Binder design review: the Hyphomicrobiales tail assembly chaperone

The target was a tail assembly chaperone from Hyphomicrobiales.

Target sequence: MSTFEFDGFDAYSLDENLENGQGVTIEYDDGRRFTIHRAGGANKRFGQLLSARMKPLARKIETGTLPDETANRILAEVYAATVIIGWEGITSKGQPVPFTAENVVAFLLAMPEVFTAIRQDANNLANFRREATEIAAKN

Starting binder: SRRRRRLRRIRRFLARLARLSPSELRSEHFSTVNDFYEFFFGIMDFLSDDDDDDEDDVAEVRRLLGRVYRRYFA

Predicted structure:
Amino acid sequence: MSTFEFDGFDAYSLDENLENGQGVTIEYDDGRRFTIHRAGGANKRFGQLLSARMKPLARKIETGTLPDETANRILAEVYAATVIIGWEGITSKGQPVPFTAENVVAFLLAMPEVFTAIRQDANNLANFRREATEIAAKN
Amino acid sequence: SRRRRRLRRIRRFLARLARLSPSELRSEHFSTVNDFYEFFFGIMDFLSDDDDDDEDDVAEVRRLLGRVYRRYFA
């Protein structure tokens, strides 16, 4: 494999620590934040787990009979296990909800538009580029 | 409507993809399995966003998506 380190193109360069280490924190509502890894790239567990969970359903997918709820639950479980690594400000009836995989899945299924927004951000390469915090400097 | 036009566009795109070989699908459109699943779930989301869609149109898009899935993993 090549060992080149090419110069430039910082706007396109990905940061593995953002993709799969400390992650990126995004506010989705006032005081309500999720810290996420990329859904892909250096986050190899995402692709591995998603593939493992979808393989048994191949026939239902191929025949167009996989229920939307089943597909959505699998994706929520994969996100909770491999993409969402923390949250802040998430409450239920005024009480903080502990950050656990089960509680994250429950949130994602109860809040489908927020789940969609998280998925968009986890697939948005700009969030994981080395220069994400330096975007203003390029303007 | 804009949604109906977008649904037709998706259907036509899926129909074209379903005629490609597995090699063409992997080299020209989805070079990684993650890219494919990002596409797959994007279509599933679009189909679930609006209950007002024609059920036959939705069923056709789901069937085409299933055919693309089969070819991609063939």
């Amino acid at each position: 494999m090549s060992t080149f380190e090419f110069d430039g193109f910082d706007a396109y360069s990905l940061d593995e620590n953002l993709e799969n280490g400390q992650g990126v924190t995004i506010e989705y509502d006032d005081g309500r934040r999720f810290t996420i890894h990329r859904a892909g790239g250096a986050n190899k567990r995402f692709g591995q787990l998603l593939s493992a969970r979808m393989k048994p359903l191949a026939r239902k997918i191929e025949t167009g009979t996989l229920p939307d709820e089943t597909a959505n639950r699998i994706l929520a479980e994969v996100y909770a296990a491999t993409v969402i690594i923390g949250w802040e400000g998430i409450t239920s009836k005024g009480q903080p909800v502990p950050f656990t995989a089960e509680n994250v899945v429950a949130f994602l299924l109860a809040m489908p538009e927020v789940f969609t927004a998280i998925r968009q951000d986890a697939n948005n390469l700009a969030n994981f580029r080395r220069e994400a915090t330096e975007i203003a400097a390029k303007n | 409507s804009r949604r109906r036009r977008r649904l037709r566009r998706i259907r036509r795109f899926l129909a074209r993809l379903a005629r490609l070989s597995p090699s063409e699908l992997r080299s020209e459109h989805f070079s990684t399995v993650n890219d494919f699943y990002e596409f797959f779930f994007g279509i599933m989301d679009f189909l679930s966003d609006d209950d007002d869609d024609d059920e036959d149109d939705v069923a056709e898009v789901r069937r085409l998506l299933g055919r693309v899935y089969r070819r991609y993993f063939a």

Nothing here was measured in an experiment; all structures and effects on binding were computed predictions.

Step 1. The starting binder, the first lead, received histidine in place of Phe40 and methionine in place of Arg70. Phe40, on helix 3, had rested against the target's Met54 and Ile61, and Arg70, on helix 4, against the target's Glu62. The edits left the predicted hold on the target far looser and were dropped. No reliable bound arrangement emerged. A polar ring may have suited that hydrophobic surface poorly, though neither edit was tested alone.

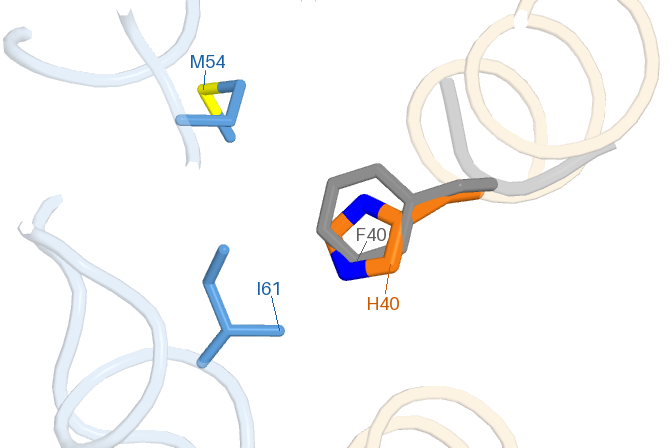
Histidine in place of Phe40 by target Met54 and Ile61, with the old side chain gray, the new one orange and target residues blue. Each close-up shows one of several predicted models, with close polar atoms joined by dashes; the text follows the consensus of the predictions, so the two can differ.

Step 2. On binder helix 3, leucine went in place of Tyr37, which had touched the target's Leu50 and Met54, and asparagine in place of Glu38, which had touched the target's Asn123. The pair was a predicted loss for binding and was not kept. Leu37 met the target's Leu50, Ser51 and Met54, and Asn38 hydrogen-bonded to Asn123. The cost may have arisen further away, where binder Tyr69 traded the target's Ala58 and Glu62 for Met54.

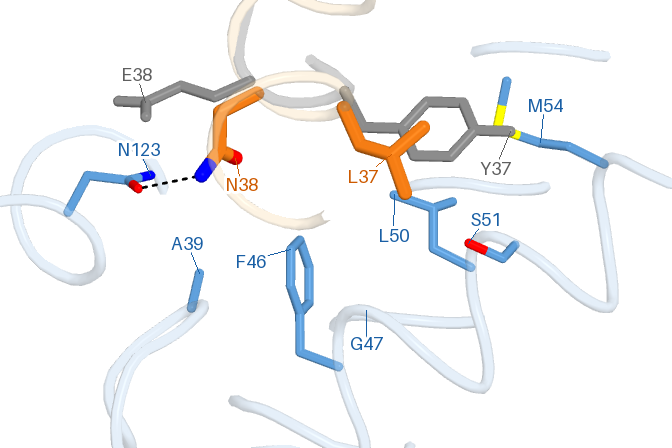
Leucine in place of Tyr37 and asparagine in place of Glu38, with target Leu50, Ser51, Met54 and Asn123.

Step 3. Helix 3 took lysine in place of Met44, which had grazed the target's Leu66, Asp68 and Ala71, and tryptophan in place of Asp45, which had formed a salt bridge with the target's Arg119. In the prediction these edits seemed not to matter for binding, so the current lead stayed. Lys44 paired with Asp68 and hydrogen-bonded to the Leu66 backbone, while Trp45 lay against the target's Asn72, Pro112 and Phe115. The added contacts perhaps only offset those surrendered.

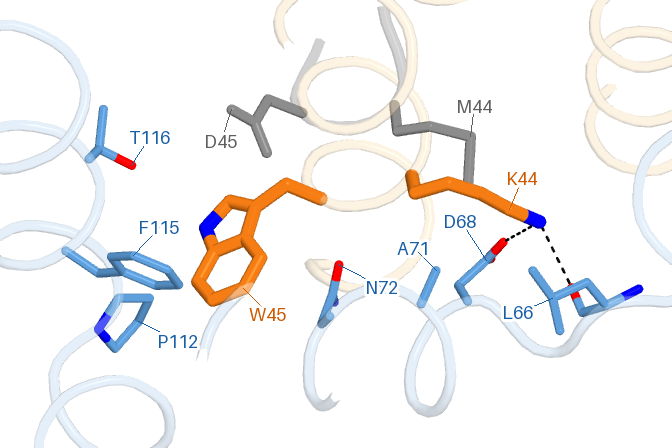
Lysine in place of Met44 and tryptophan in place of Asp45, with target Leu66, Asp68, Asn72, Pro112 and Phe115.

Step 4. The edits were valine in place of Tyr37, glutamate in place of Asp45 and, on helix 4, leucine in place of Tyr69. On the target, the old residues had engaged Leu50 and Met54; Arg119; and Ala58, Ile61 and Glu62, respectively. In terms of predicted binding, this was a step backward from the current lead and was discarded. The binder shifted: Val37 kept only Leu50, Glu45 had no lasting partner, and Leu69 met the target's Met54, Leu57 and Ala58. The smaller side chains may have covered the surface less well.

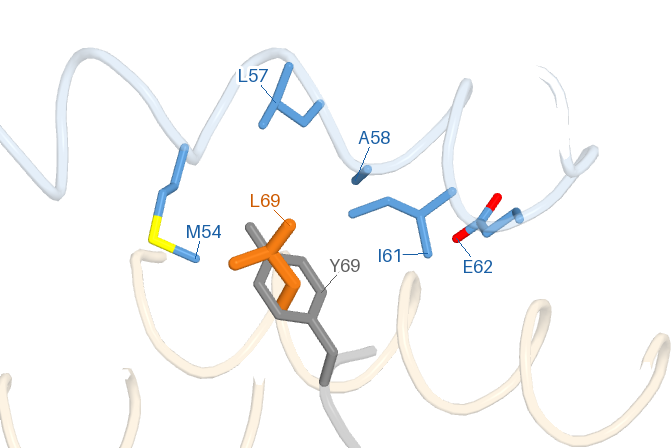
Leucine in place of Tyr69, with target Met54, Leu57, Ala58, Ile61 and Glu62.

Step 5. Glutamate went in place of Thr32, a binder loop residue without a steady partner, and lysine in place of Arg62 on helix 4. Arg62 had formed a salt bridge with the target's Asp68 and hydrogen bonds to its backbone at Gly64 and Leu66. The edits left the modelled hold tighter, and this design became the current lead. Lys62 kept the bridge and leaned on Gly64, while Glu32 skimmed the target's Gly41. Binder Asn34 and Tyr37 gained hydrogen bonds to the target's Gly47 backbone and Ser51, respectively, suggesting a better-seated helix 3, though neither edit could be credited alone.

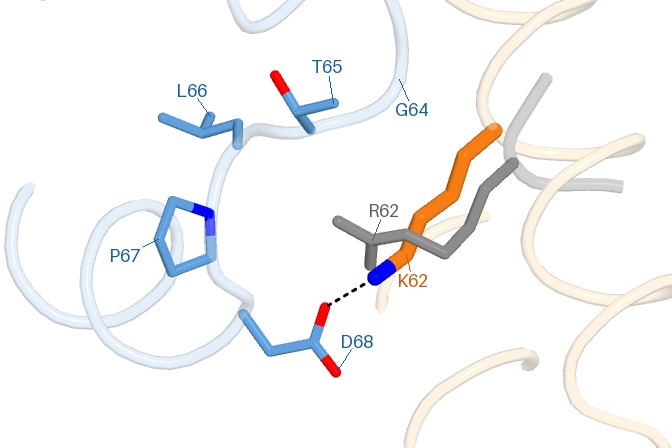
Lysine in place of Arg62, with target Gly64, Leu66 and Asp68.

Step 6. Helix 4 received tyrosine in place of Arg63, which had brushed the target from Glu62 to Gly64, and leucine in place of Tyr69, which had covered the target's Ala58 and Ile61. This was a large computed loss for binding and was set aside. Tyr63 touched Glu62, while Leu69 reached the target's Met54 and Ala58 but missed Ile61, as in step 4. Losing the broad ring there was a plausible cause.

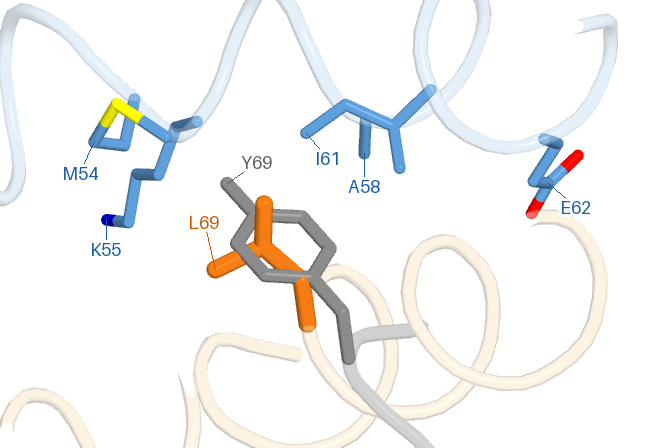
Leucine in place of Tyr69, with target Met54, Ala58 and Ile61.

Step 7. The binder took leucine in place of Phe40, which had sat on the target's Met54 and Ile61, and methionine in place of Arg63, which had skimmed target residues Glu62 to Gly64. The edits seemed to hurt predicted binding badly and were dropped. Leu40 hardly reached either partner, and Met63 remained peripheral. Hydrophobicity alone was apparently insufficient at position 40 without the ring's reach.

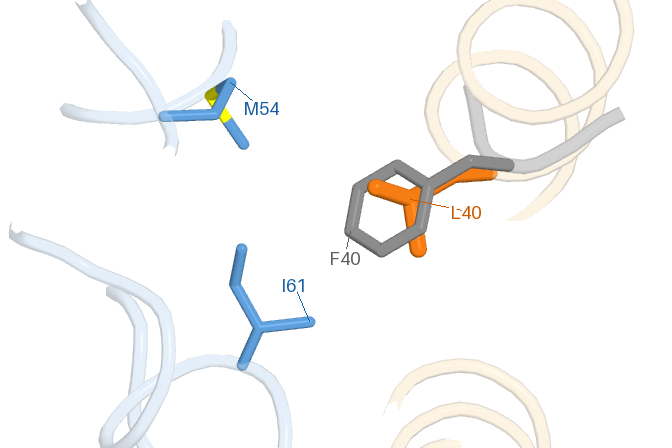
Leucine in place of Phe40, with target Met54 and Ile61.

Step 8. Tyrosine went in place of Phe41, aspartate in place of Arg67 and glutamate in place of Arg70. Phe41, on helix 3, had nestled among the target's Leu50, Met54, Ala71 and Leu75; both helix 4 arginines had touched the target's Glu62, Arg67 only faintly. For modelled binding, this was a long step backward, and the current lead stood. Tyr41 retained only Ala71, and both new acids lay near Glu62. A hydroxyl in a hydrophobic patch and charge repulsion from Glu70 could each have contributed.

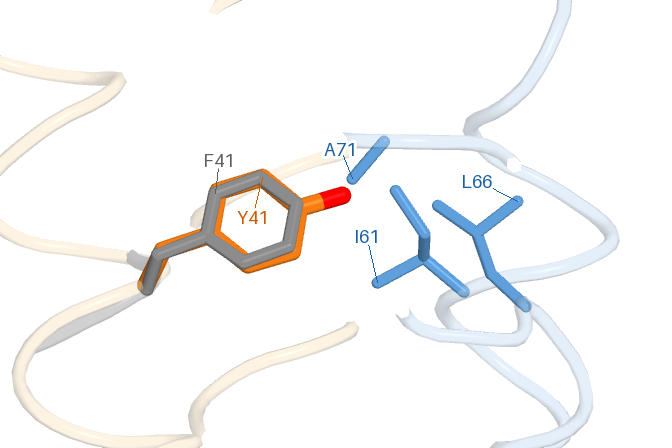
Tyrosine in place of Phe41, with the old binder overlaid on the new pose beside target Ile61, Leu66 and Ala71.

Step 9. The edits were serine in place of Phe40 and arginine in place of both Met44 and Tyr69. The two rings had together covered the target's Met54, Ala58 and Ile61, while Met44 had grazed the target's Leu66, Asp68 and Ala71. The predicted hold became far looser than the current lead's, and the edits were abandoned. The binder could not be placed with confidence, probably because polar groups had replaced so much hydrophobic surface.

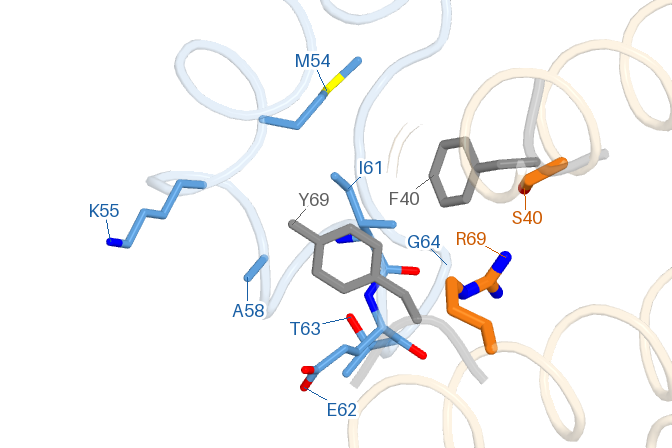
Arginine in place of Tyr69 and serine in place of Phe40, with target Met54, Ala58, Ile61 and Glu62.

Step 10. Asparagine went in place of Glu38, a neighbor of the target's Asn123, and isoleucine in place of Phe40, the partner of the target's Met54 and Ile61. The pair was a heavy predicted loss for binding and was not kept. There was no dependable complex to inspect. Since Asn38 had allowed one in step 2, the missing ring was the likelier cause.

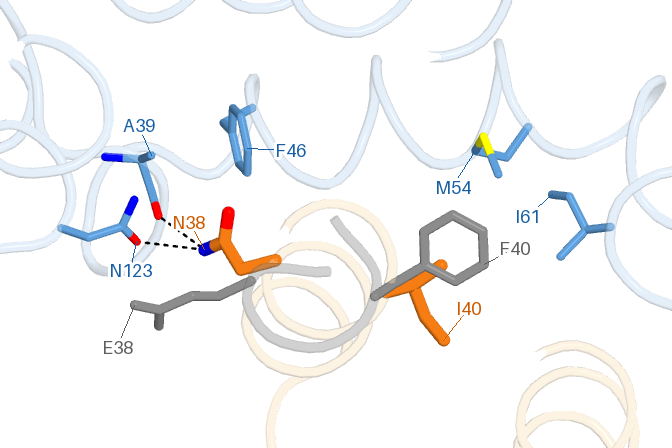
Asparagine in place of Glu38 and isoleucine in place of Phe40, with target Met54, Ile61 and Asn123.

Step 11. The binder received valine in place of Ile43 and leucine in place of Met44 on helix 3, and glutamate in place of Asp57 on helix 4. Only Met44 had reached the target, lightly, at Leu66, Asp68 and Ala71. These edits seemed not to matter for computed binding, and the current lead stayed. Leu44 just brushed Ala71 and the others made no lasting contact, as might be expected of conservative edits outside the interface core.

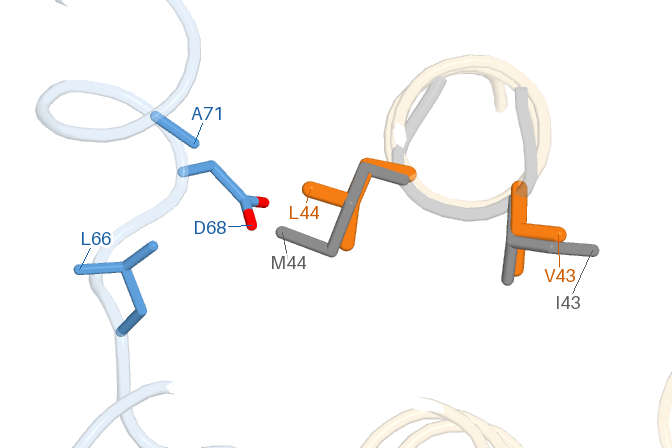
Leucine in place of Met44 and valine in place of Ile43, with target Leu66, Asp68 and Ala71.

Step 12. Isoleucine went in place of Glu38 and phenylalanine in place of Arg70, which had touched the target's Asn123 and Glu62, respectively. In terms of predicted binding, this was a setback from the current lead and was discarded. Both contacts persisted, but binder Asn34 lost its hydrogen bond to the target's Gly47. Hydrophobic side chains may have been poor company for these polar partners.

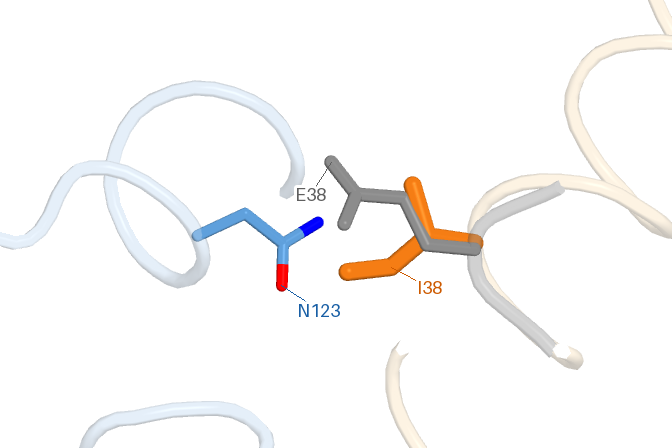
Isoleucine in place of Glu38, with target Asn123.

Step 13. The edits were valine in place of Asn34, asparagine in place of Glu38 and lysine in place of Arg70. Asn34, on helix 3, had touched the target's Gly40 and hydrogen-bonded to its Gly47 backbone; the others had met the target's Asn123 and Glu62. The edits left the predicted hold tighter, and this design became the current lead. Val34 fitted against the target's Gly40, Phe46 and Gly47, Asn38 hydrogen-bonded to the target's Ala39 backbone and Asn123, and Lys70 stayed on Glu62. Compact hydrophobic packing beside a well-placed amide may have explained the gain, but the edits were not separated.

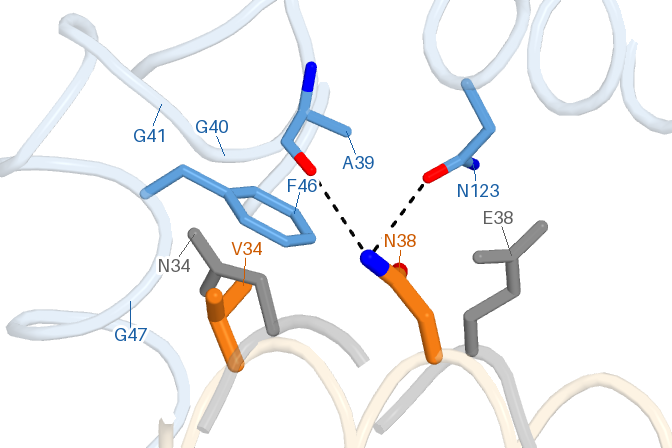
Valine in place of Asn34 and asparagine in place of Glu38, with target Ala39, Gly40, Phe46, Gly47 and Asn123.

Step 14. Isoleucine went in place of Met44, alanine in place of Arg63 and asparagine in place of Gly66 on helix 4. Met44 had grazed the target's Asp68, Arg63 had lacked a steady partner, and Gly66 had skimmed the target's Ile61 and Glu62. The set was a large modelled loss for binding and was dropped. Ile44 and Ala63 made no lasting contact. Asn66 pressed on Ile61 and hydrogen-bonded to its backbone, while binder Phe40 lost the target's Met54. Added bulk at position 66 may have wedged the surfaces apart.

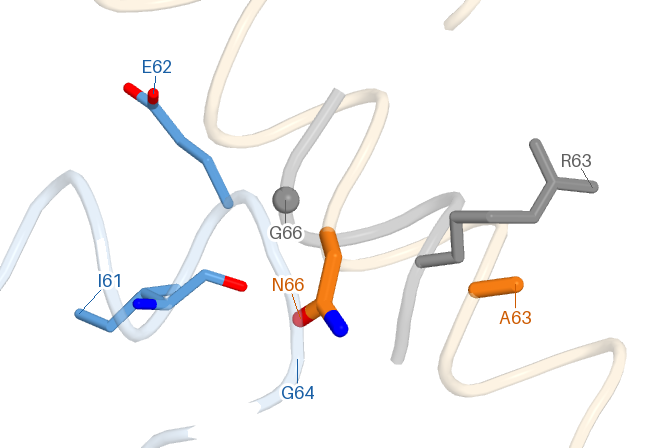
Asparagine in place of Gly66 and alanine in place of Arg63, with target Ile61, Glu62 and Gly64.

Step 15. The binder took tyrosine in place of Phe40, arginine in place of Ser48 on helix 3 and serine in place of Asp50 in a loop. Only Phe40 had steadily touched the target, at Met54 and Ile61. The edits seemed to make no real difference to predicted binding and were not adopted. Tyr40 kept Ile61, Arg48 approached the target's like-charged Arg119, and Ser50 remained free. Preserving the six-membered aromatic ring probably made tyrosine tolerable.

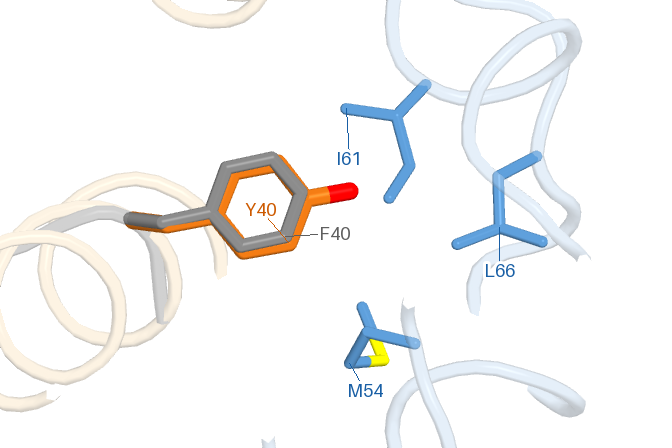
Tyrosine in place of Phe40, with target Met54, Ile61 and Leu66.

Step 16. Arginine went in place of Ser48 and serine in place of the binder loop's Asp54, neither of which had held a target contact. For computed binding, this was neither a gain nor a loss, and the current lead stood. Arg48 only brushed the target's Asn72, and Ser54 found no partner. Both positions appeared too peripheral to contribute much.

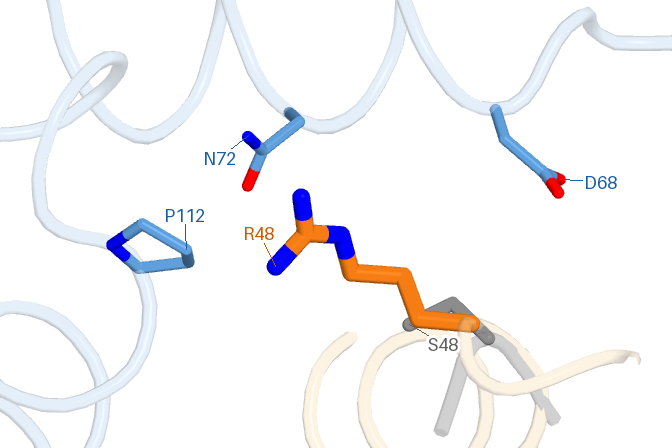
Arginine in place of Ser48, with target Asp68, Asn72 and Pro112.

Step 17. Glutamine went in place of Tyr37, which had lain on the target's Leu50, Ser51 and Met54, and leucine in place of Phe41, which had spanned the target's Leu50, Met54, Ala71 and Leu75. The edits left the expected hold far looser than the current lead's and were discarded. Gln37 kept its partners and added a hydrogen bond to Ser51, whereas Leu41 lost Met54 and Ala71. The underfilled hydrophobic patch was the likelier cause.

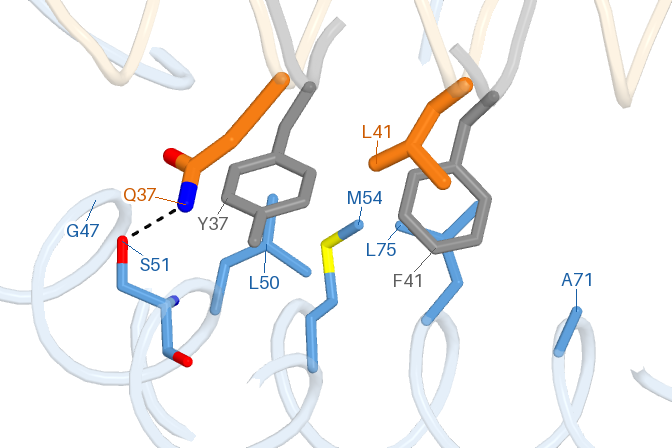
Glutamine in place of Tyr37 and leucine in place of Phe41, with target Leu50, Ser51, Met54, Ala71 and Leu75.

Step 18. The edits were alanine in place of Tyr37, tyrosine in place of Phe40 and arginine in place of Lys62. On the target, the old residues had engaged Leu50, Ser51 and Met54; Met54 and Ile61; and Asp68, respectively. The set was predicted to be binding-neutral and was not carried forward. Ala37 still touched Leu50 and Met54, Tyr40 kept Ile61, and Arg62 kept the salt bridge. The binder shifted, bringing its Val33 onto the target's Gly47 and Ser51 and its Phe36 onto Met54, which perhaps compensated for the lost ring at position 37.

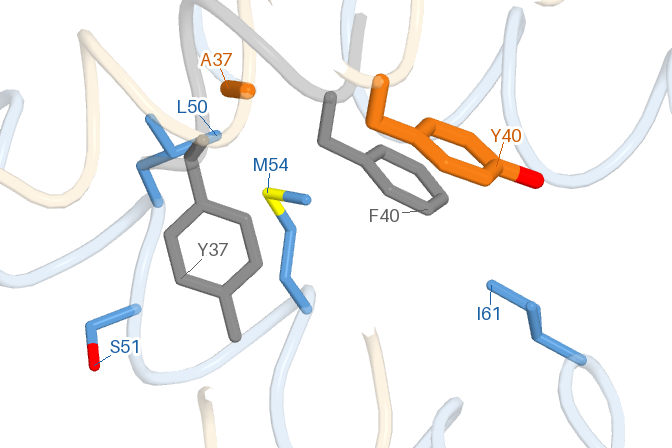
Alanine in place of Tyr37 and tyrosine in place of Phe40, with target Leu50, Ser51, Met54 and Ile61.

The best design overall came from step 13 and carried Glu32, Val34, Asn38, Lys62 and Lys70. It was predicted to bind far better than the starting binder, through a confidently modelled interface.

Final binder: SRRRRRLRRIRRFLARLARLSPSELRSEHFSEVVDFYNFFFGIMDFLSDDDDDDEDDVAEVKRLLGRVYKRYFA

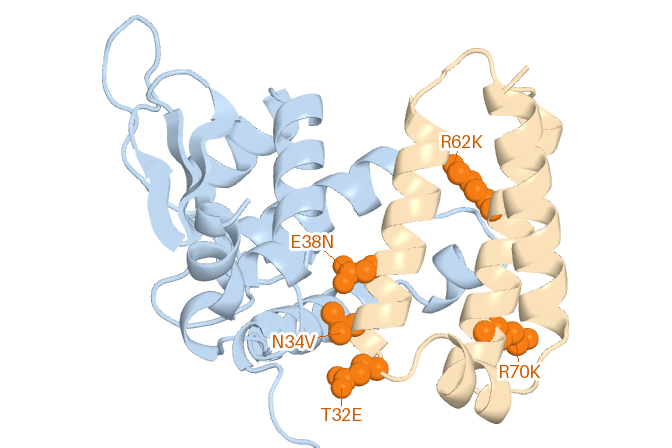
The final complex, with the target pale blue, the binder pale orange and side chains that differ from the start as orange spheres.

The predictions favored an aromatic core on binder helices 3 and 4: phenylalanine at 41 for the target's Leu50, Met54, Ala71 and Leu75, phenylalanine or tyrosine at 40 for its Ile61, and tyrosine at 69 over its Ala58 and Ile61. Binder Tyr37 extended this surface, although alanine was tolerated in one shifted arrangement. Around the core, they favored a design with compact, hydrophobic valine at 34 against the target's Phe46 and a hydrogen-bonding asparagine at 38 for its Ala39 and Asn123. Charges were complementary, with lysines at 62 and 70 facing the target's Asp68 and Glu62, and a more replaceable aspartate at 45 facing its Arg119.

The predictions disfavored designs with aliphatic or smaller polar residues at 40, tyrosine or leucine at 41, leucine or arginine at 69, added bulk at 66, or acids near the target's Glu62. Every step that replaced binder Arg63 also fared badly, though always alongside a likelier cause. Because the edits came in groups, each of these preferences remained an inference.